Side-chain substitutions in a minibinder against a PLAT domain-containing protein

The target was a PLAT domain-containing protein from Burkholderiaceae: MKKEARDLLGDLINGRLSPEEAEAVYDWYMDNLTVDDPPVTDMLGFSKKEWTAYAHGAEFQDVANWRAHGWPDTCFVCGKPIVSDNFGWLAREHEGRMQLKHVMCPKK

The starting design was a minibinder of 69 residues: SRAFRRRLRRLQKLIRHLEAFTAITPEKAANLARFKQAVADVGDDDDRLARIFDGLLEAMIPYIFPPGQ

Structure prediction before any mutation:
């Protein structure tokens, strides 16, 4: 695999990669990028919040859906707003779908 | 649980990536060592893991995205 810039989520959305293939590509870049390379988010075409969501528990399929259709904006525990451009939230499955909660709100 | 172990692996991989990717300074090395130890001590506590992850990302953003060279 070459160290070339690409749009990982775009490849998933357009069916050029399966979810499993997208995970394998991500793992390869994480294992092989060095200080001489651009950041992994630039290399794979992630926005900061897209990569943050994956790091906080979302799957690439969920993040791709949010890119296409809009980001969740409420905490499923307390019902109060979440601004996904900020920190202090994480992604967890709730009622059969990936949703956002505040880090400090207790999981049921 | 399976989801917890997957998130733990993602955090561990991020720490290894940061060790290899970022230029090493004593401050960066000390920060990464503290987060690495916190992860080792997390046990099965998903809320604690989430707080470690959130703190790591916030503290390490400048190191993940260094100024252009």
């Amino acid at each position: 695999m070459k160290k070339e810039a690409r749009d990982l989520l775009g490849d998933l959305i357009n069916g050029r990669l399966s979810p499993e293939e997208a995970e394998a590509v991500y793992d390869w870049y994480m294992d092989n990028l060095t200080v001489d390379d651009p950041p992994v988010t630039d290399m794979l075409g992630f926005s900061k919040k897209e990569w943050t969501a994956y790091a906080h528990g979302a799957e690439f399929q969920d993040v791709a859906n949010w890119r296409a259709h809009g980001w969740p904006d409420t905490c499923f525990v307390c019902g109060k707003p979440i601004v996904s451009d900020n920190f202090g939230w994480l992604a967890r499955e709730h009622e059969g779908r990936m949703q956002l909660k505040h880090v400090m709100c207790p999981k049921k | 649980s399976r989801a917890f172990r997957r998130r733990l692996r993602r955090l561990q991989k991020l720490i290894r990536h940061l060790e290899a990717f970022t230029a090493i300074t004593p401050e960066k090395a000390a920060n990464l060592a503290r987060f690495k130890q916190a992860v080792a001590d997390v046990g099965d506590d998903d809320d604690r893991l989430a707080r470690i992850f959130d703190g790591l990302l916030e503290a390490m953003i400048p190191y993940i995205f260094p100024p252009g060279q």

All structures and outcomes were computed, and none was measured in an experiment.

Three substitutions in the binder's first helix, phenylalanine 4 to arginine, histidine 17 to arginine and phenylalanine 21 to leucine, left it a weaker predicted binder. Phe4 had made no steady contact, but His17 had hydrogen-bonded to the backbone of target Met30, and Phe21 had lain along the target loop from Leu33 to Pro39. The variant could not be placed reliably, so its new contacts were unknown.

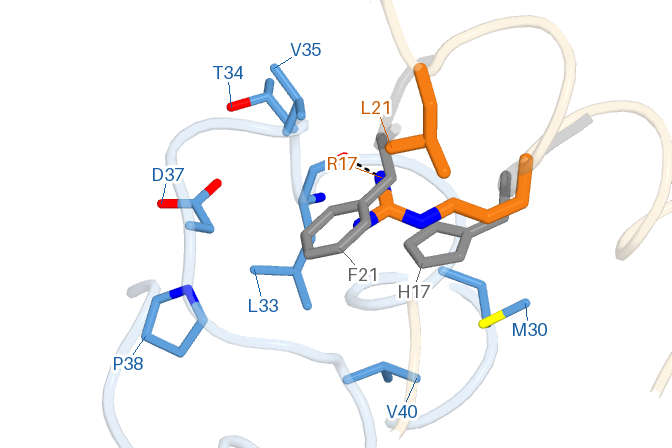
Histidine 17 to arginine and phenylalanine 21 to leucine near target Met30, Leu33 and Val35, with old side chains gray, new ones orange and target residues blue. Only one of the repeated predictions is pictured each time, with dashes for its possible hydrogen bonds; the text counts only contacts that most of the models share.

With isoleucine 64 to tyrosine, in the third helix, the binder ranked below the starting design in predicted binding. Ile64 had rested against target Trp51. No dependable model of the complex emerged to show whether the size of tyrosine or its hydroxyl was at fault.

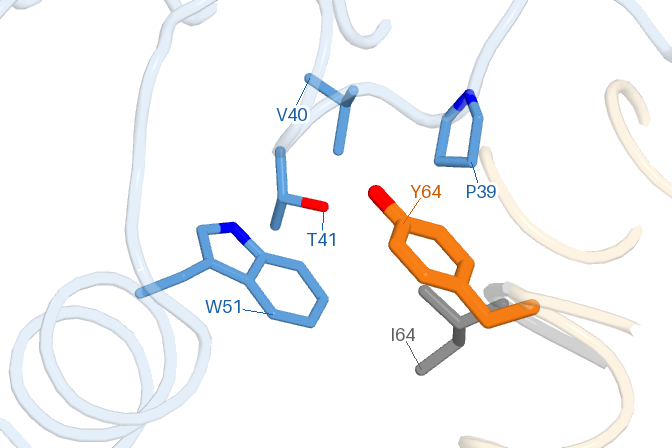
Isoleucine 64 to tyrosine, overlaid on the earlier pose, near target Thr41 and Trp51.

The predicted outcome of arginine 6 to tryptophan with phenylalanine 21 to methionine was a loss of target engagement. In the first helix, these removed the charge that had paired with target Glu59 and the ring that had covered the target loop around Val35. The binding geometry was uncertain, and either could have been responsible.

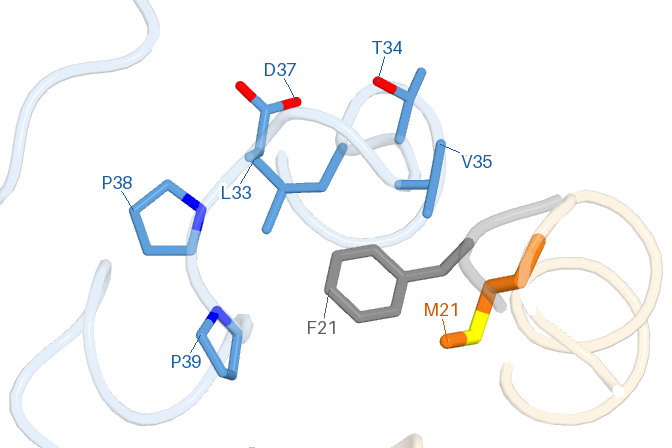
Phenylalanine 21 to methionine, overlaid on the earlier pose, near target Leu33, Val35 and Pro38.

The leucine 14 to isoleucine variant was expected to bind more strongly than the starting design, and became the best design so far. From the first helix, Leu14 had touched target Trp51, whereas Ile14 also reached Met30 and Ala55. The two side chains are the same size, so moving the branch nearer the backbone probably improved the fit to this nonpolar patch.

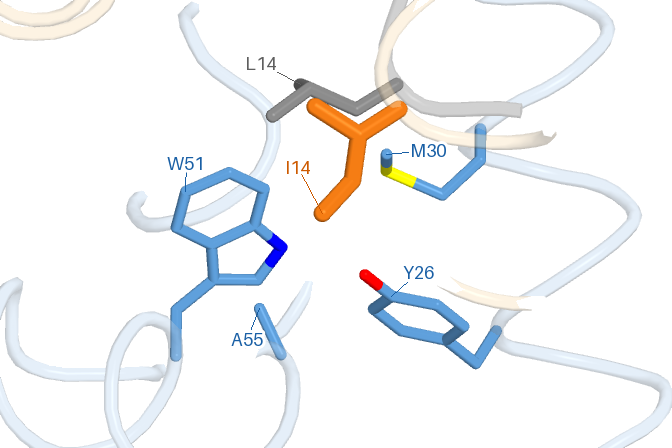
Leucine 14 to isoleucine near target Met30, Trp51 and Ala55.

The design adding phenylalanine 53 to threonine and isoleucine 61 to glutamate, both in the third helix, was predicted to be strongly affinity-enhancing, and both were carried forward. Thr53 kept the contact with target His56 but gave up Ala55. Glu61 lay against target Phe87, as isoleucine had, and added a salt bridge to target Lys48. Glutamate plausibly suited this site by offering methylene groups to the ring and a carboxylate to the lysine, although neither substitution was tested alone.

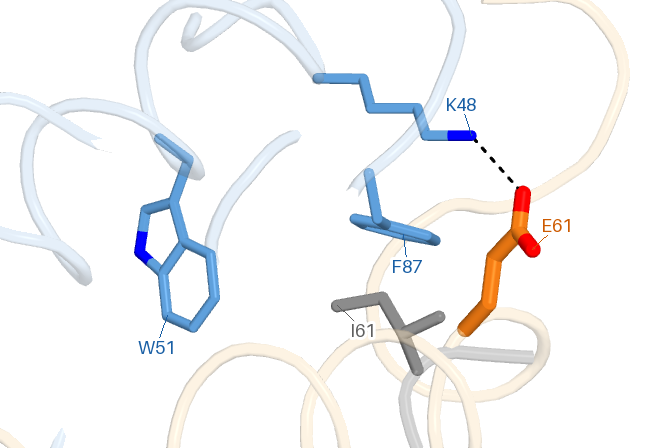
Isoleucine 61 to glutamate near target Lys48 and Phe87.

Isoleucine 14 to valine, leucine 57 to lysine and glutamate 61 to glutamine left a far weaker binder in the prediction. With no trustworthy placement, only the old contacts offered clues. Valine shortened the side chain facing target Trp51, lysine brought a charge where the third helix had met target Trp51, Ala55 and Phe87, and glutamine lacked the charge to pair with target Lys48.

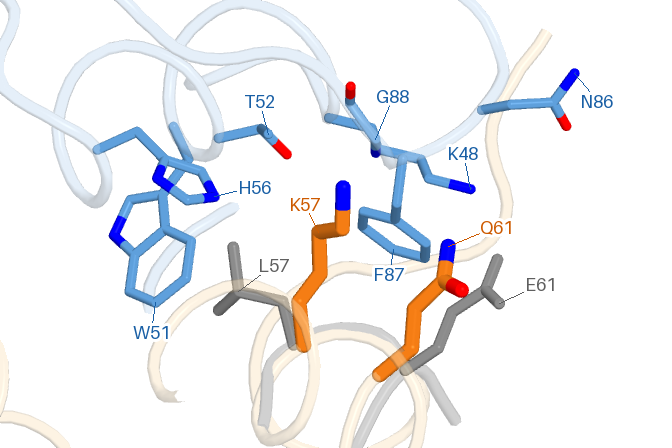
Leucine 57 to lysine and glutamate 61 to glutamine, overlaid on the earlier pose, near target Lys48, Trp51 and Phe87.

With lysine 13 to leucine, phenylalanine 21 to leucine and proline 66 to tyrosine, predicted binding ranked far below that of the best design so far. In the first helix, Lys13 had formed a salt bridge with target Asp31, which leucine cannot do, and Phe21 had covered the neighboring target loop. Pro66, beyond the third helix, had touched target Pro39 and Asp42. The variant's position remained unresolved, as did each substitution's share of the loss.

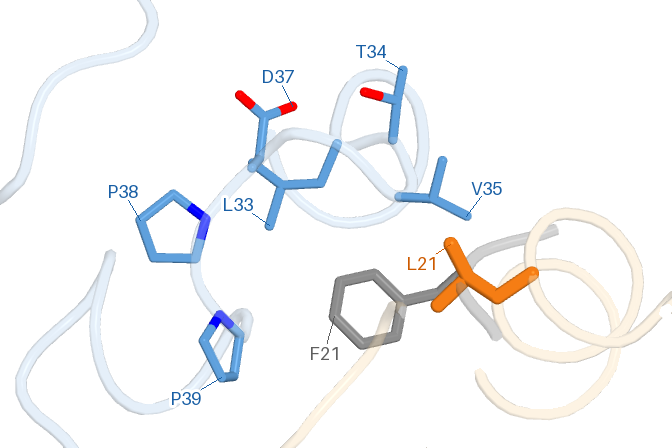
Phenylalanine 21 to leucine near target Leu33, Thr34 and Pro39.

The computed outcome of alanine 50 to leucine, aspartate 54 to lysine and glutamate 61 to proline, all in the third helix, was a large loss of engagement. Ala50 had only grazed the target, but Asp54 had hydrogen-bonded to the backbone of target Gly88. Lysine reversed that side chain's charge, while proline removed the partner of target Lys48 and may have distorted the helix. No reliable structure was available to check these explanations.

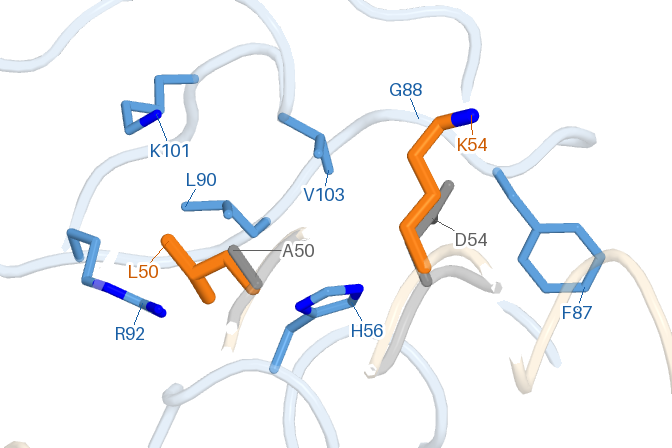
Aspartate 54 to lysine and alanine 50 to leucine, overlaid on the earlier pose, near target Gly88, Leu90 and Val103.

The variant with isoleucine 14 to tyrosine, alanine 23 to arginine and aspartate 54 to glutamate was expected to bind more weakly than the best design so far. Glu54 preserved the hydrogen bond to target Gly88 and added one to His56, while position 23, in the first helix, stayed marginal. Tyr14 met target Met30 and Trp51 but not Ala55, and binder Leu57 lost contact with Trp51. The large ring may have crowded this patch, though its effect was not isolated.

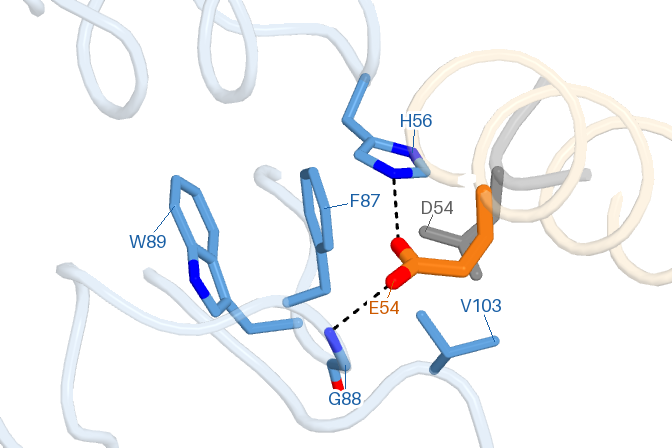
Aspartate 54 to glutamate near target His56, Phe87 and Gly88.

The design combining phenylalanine 21 to leucine, isoleucine 24 to lysine and isoleucine 64 to phenylalanine was computed to be strongly affinity-enhancing, and all three were kept. Leu21 held a smaller footprint on the target loop, at Thr34 and Val35, and position 24, in a binder loop, made no lasting contact before or after. Phe64 retained the contact with target Trp51 and a backbone hydrogen bond to target Thr41, and now packed against Val40 and Thr41 too. This broader packing was a plausible contributor, but the credit belonged to the group. Leu21 had appeared in two losing designs, showing how little a combination reveals about any one member.

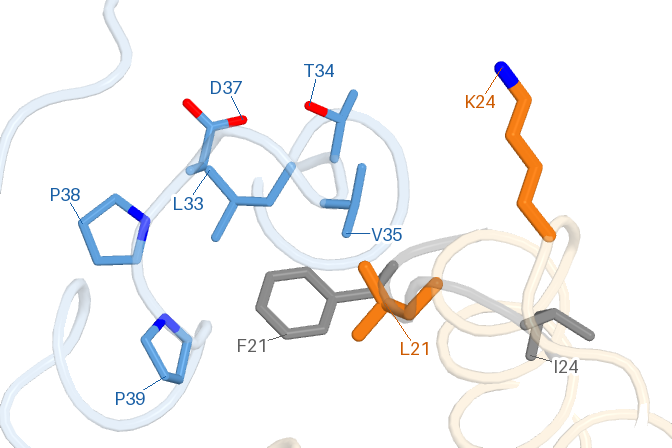
Phenylalanine 21 to leucine and isoleucine 24 to lysine, with target Thr34, Val35 and Pro38.

Aspartate 54 to alanine with phenylalanine 65 to threonine left the binder weaker in the model. Ala54 still touched target Val103 but lost Phe87 and the hydrogen bond to Gly88. Phe65, in the loop after the third helix, had spread over target Thr41, Ser47, Lys48 and Trp51, whereas the small, polar threonine found no stable partner.

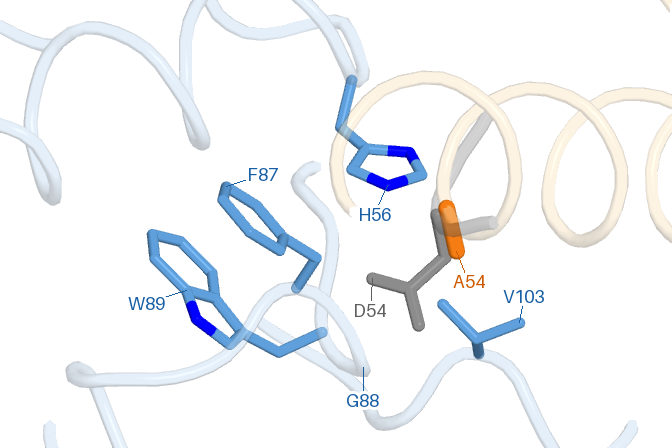
Aspartate 54 to alanine near target Phe87, Gly88 and Val103.

With histidine 17 to arginine, alanine 50 to glycine and aspartate 54 to serine, the binder ranked far below the best design so far in predicted affinity. Arg17 hydrogen-bonded to the target backbone at Leu33 and Thr34 instead of Met30, and lost Val40. Ser54 bonded to the backbone of target Phe87 instead of Gly88. The replacement bonds apparently did not compensate, and Gly50, hardly in contact, may have loosened the third helix.

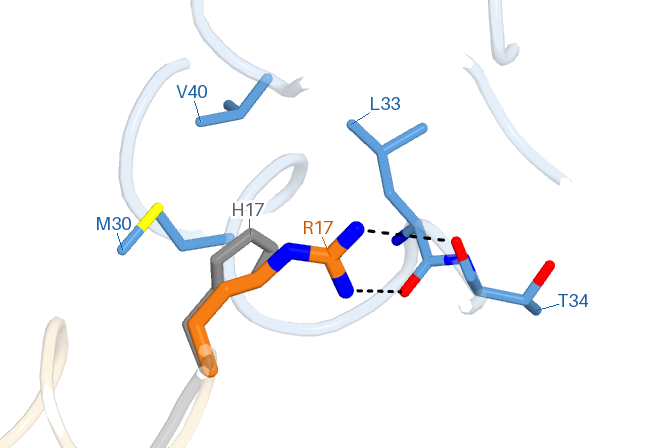
Histidine 17 to arginine near target Met30, Leu33 and Thr34.

The modelled outcome of alanine 50 to leucine with phenylalanine 65 to isoleucine was a loss of engagement. Leu50 settled against target Leu90, but Ile65 kept only target Lys48 from the surface that phenylalanine had covered. This suggested that position 65 needed the breadth of a ring as well as hydrophobicity.

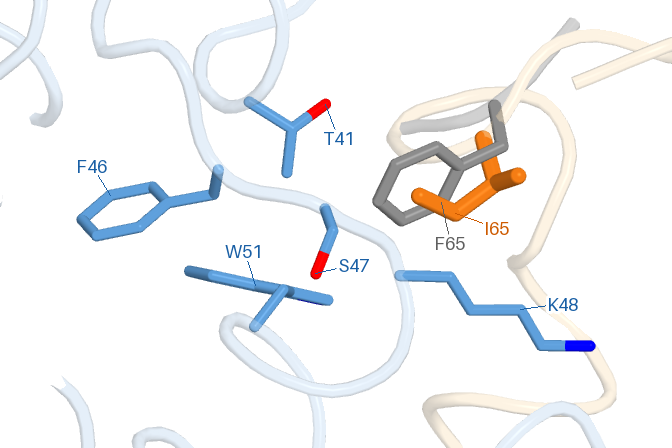
Phenylalanine 65 to isoleucine near target Thr41, Lys48 and Trp51.

The variant with arginine 7 to tyrosine and arginine 10 to tryptophan, both in the first helix, was expected to bind far more weakly than the best design so far. Arg7 had lain against target Gly57 and the like-charged Arg92, whereas Tyr7 merely brushed Ala55. Arg10 had hydrogen-bonded to the target backbone at Tyr54 and Ala58 and paired with Glu59. Trp10 kept only packing against target Tyr54 and Ala55, so the lost polar network probably outweighed any relief of charge repulsion.

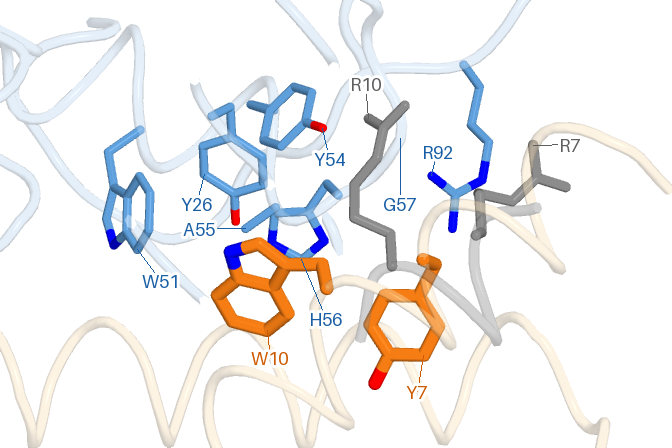
Arginine 10 to tryptophan and arginine 7 to tyrosine near target Tyr54, Ala55 and Arg92.

Aspartate 54 to alanine, alone, was predicted to be affinity-preserving, and was not adopted. The hydrogen bond to target Gly88 vanished and contact with Phe87 and Val103 became faint, while binder Arg6 and Arg10 rearranged their polar contacts. Aspartate thus appeared dispensable, which pointed to threonine 65 as the likelier cause of the loss when the two were combined.

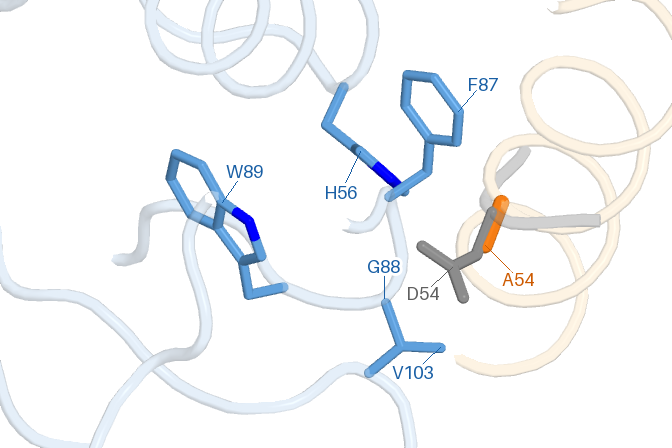
Aspartate 54 to alanine near target His56, Gly88 and Val103.

Leucine 57 to phenylalanine with tyrosine 63 to isoleucine, both in the third helix, left a weaker predicted binder. Phe57 gained target Trp51 and kept Ala55, but surrendered Thr52 and Phe87. Position 63 only skimmed target Pro39 in either form, so a poorer fit of the flat ring at 57 was the more natural, if unproven, explanation.

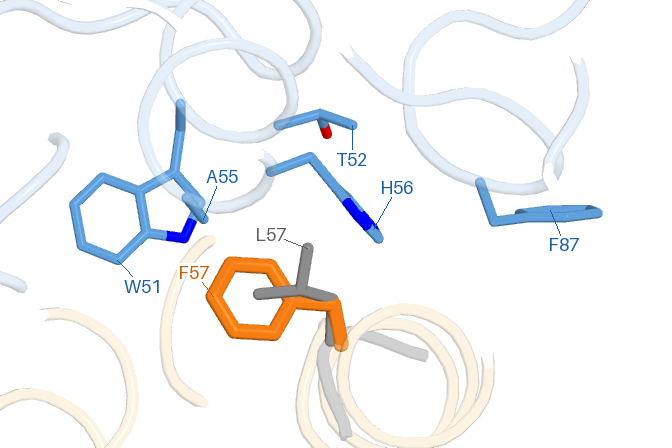
Leucine 57 to phenylalanine near target Trp51, Thr52 and Phe87.

With aspartate 47 to leucine, early in the third helix, predicted binding ranked alongside that of the best design so far, which was retained. The side chain exchanged contact with target Pro106 for Val103, and binder Arg51 lost target Met104. The added hydrophobic surface seemed to redistribute packing without improving it.

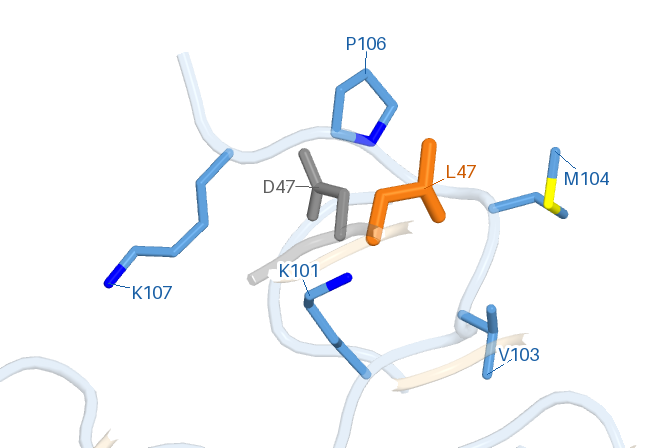
Aspartate 47 to leucine near target Val103, Met104 and Pro106.

The predicted outcome of lysine 13 to arginine was essentially no change in engagement, and lysine stayed. Both side chains lay against target Asp27 and Met30 and paired with Asp31. Arginine added a salt bridge to Asp27 without evident benefit, perhaps because ion pairs at a protein surface compete with water.

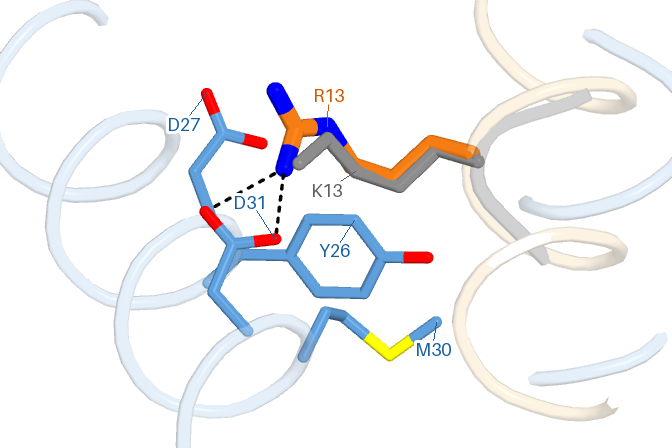
Lysine 13 to arginine near target Asp27, Met30 and Asp31.

The best design overall carried Ile14, Leu21, Lys24, Thr53, Glu61 and Phe64. Its interface was modelled with confidence, and it ranked far above the start in predicted binding.

Its sequence was: SRAFRRRLRRLQKIIRHLEALTAKTPEKAANLARFKQAVADVGDDDDRLARITDGLLEAMEPYFFPPGQ

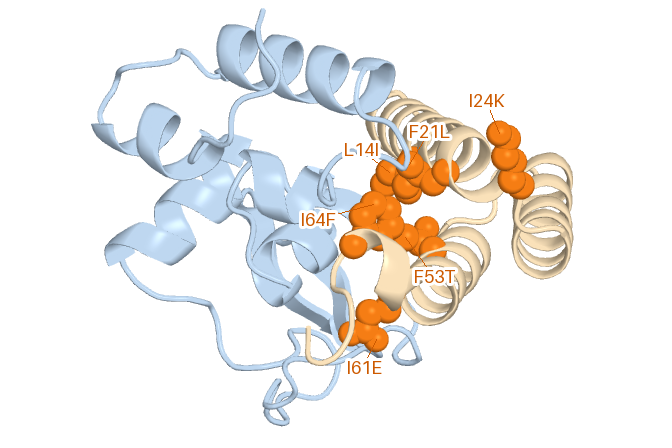
The whole final complex, with the target pale blue, the binder pale orange and side chains that differ from the start as orange spheres.

The predictions favored a binder that covered the target surface around Trp51, Ala55 and Phe87 with nonpolar side chains of suitable shape: isoleucine at 14, leucine at 57, and phenylalanine at 64 and 65. Around these they favored polar partners, with binder Arg10 meeting target Glu59 and the nearby backbone, His17 the backbone of target Met30, lysine or arginine at 13 facing target Asp31, and Glu61 facing target Lys48. The smaller Leu21 and Thr53 were accommodated, and binder positions 47 and 54 tolerated leucine and alanine, respectively.

The predictions disfavored designs that replaced the binder's Arg10 with an aromatic residue, removed the charge at 61, shrank the side chain at 65, put tyrosine at 14 or 64, placed lysine or phenylalanine at 57, or introduced glycine or proline into the third helix. Among the gains and losses, only isoleucine at 14 and tyrosine at 64 were tested singly, so the other preferences remained inferences from combined substitutions.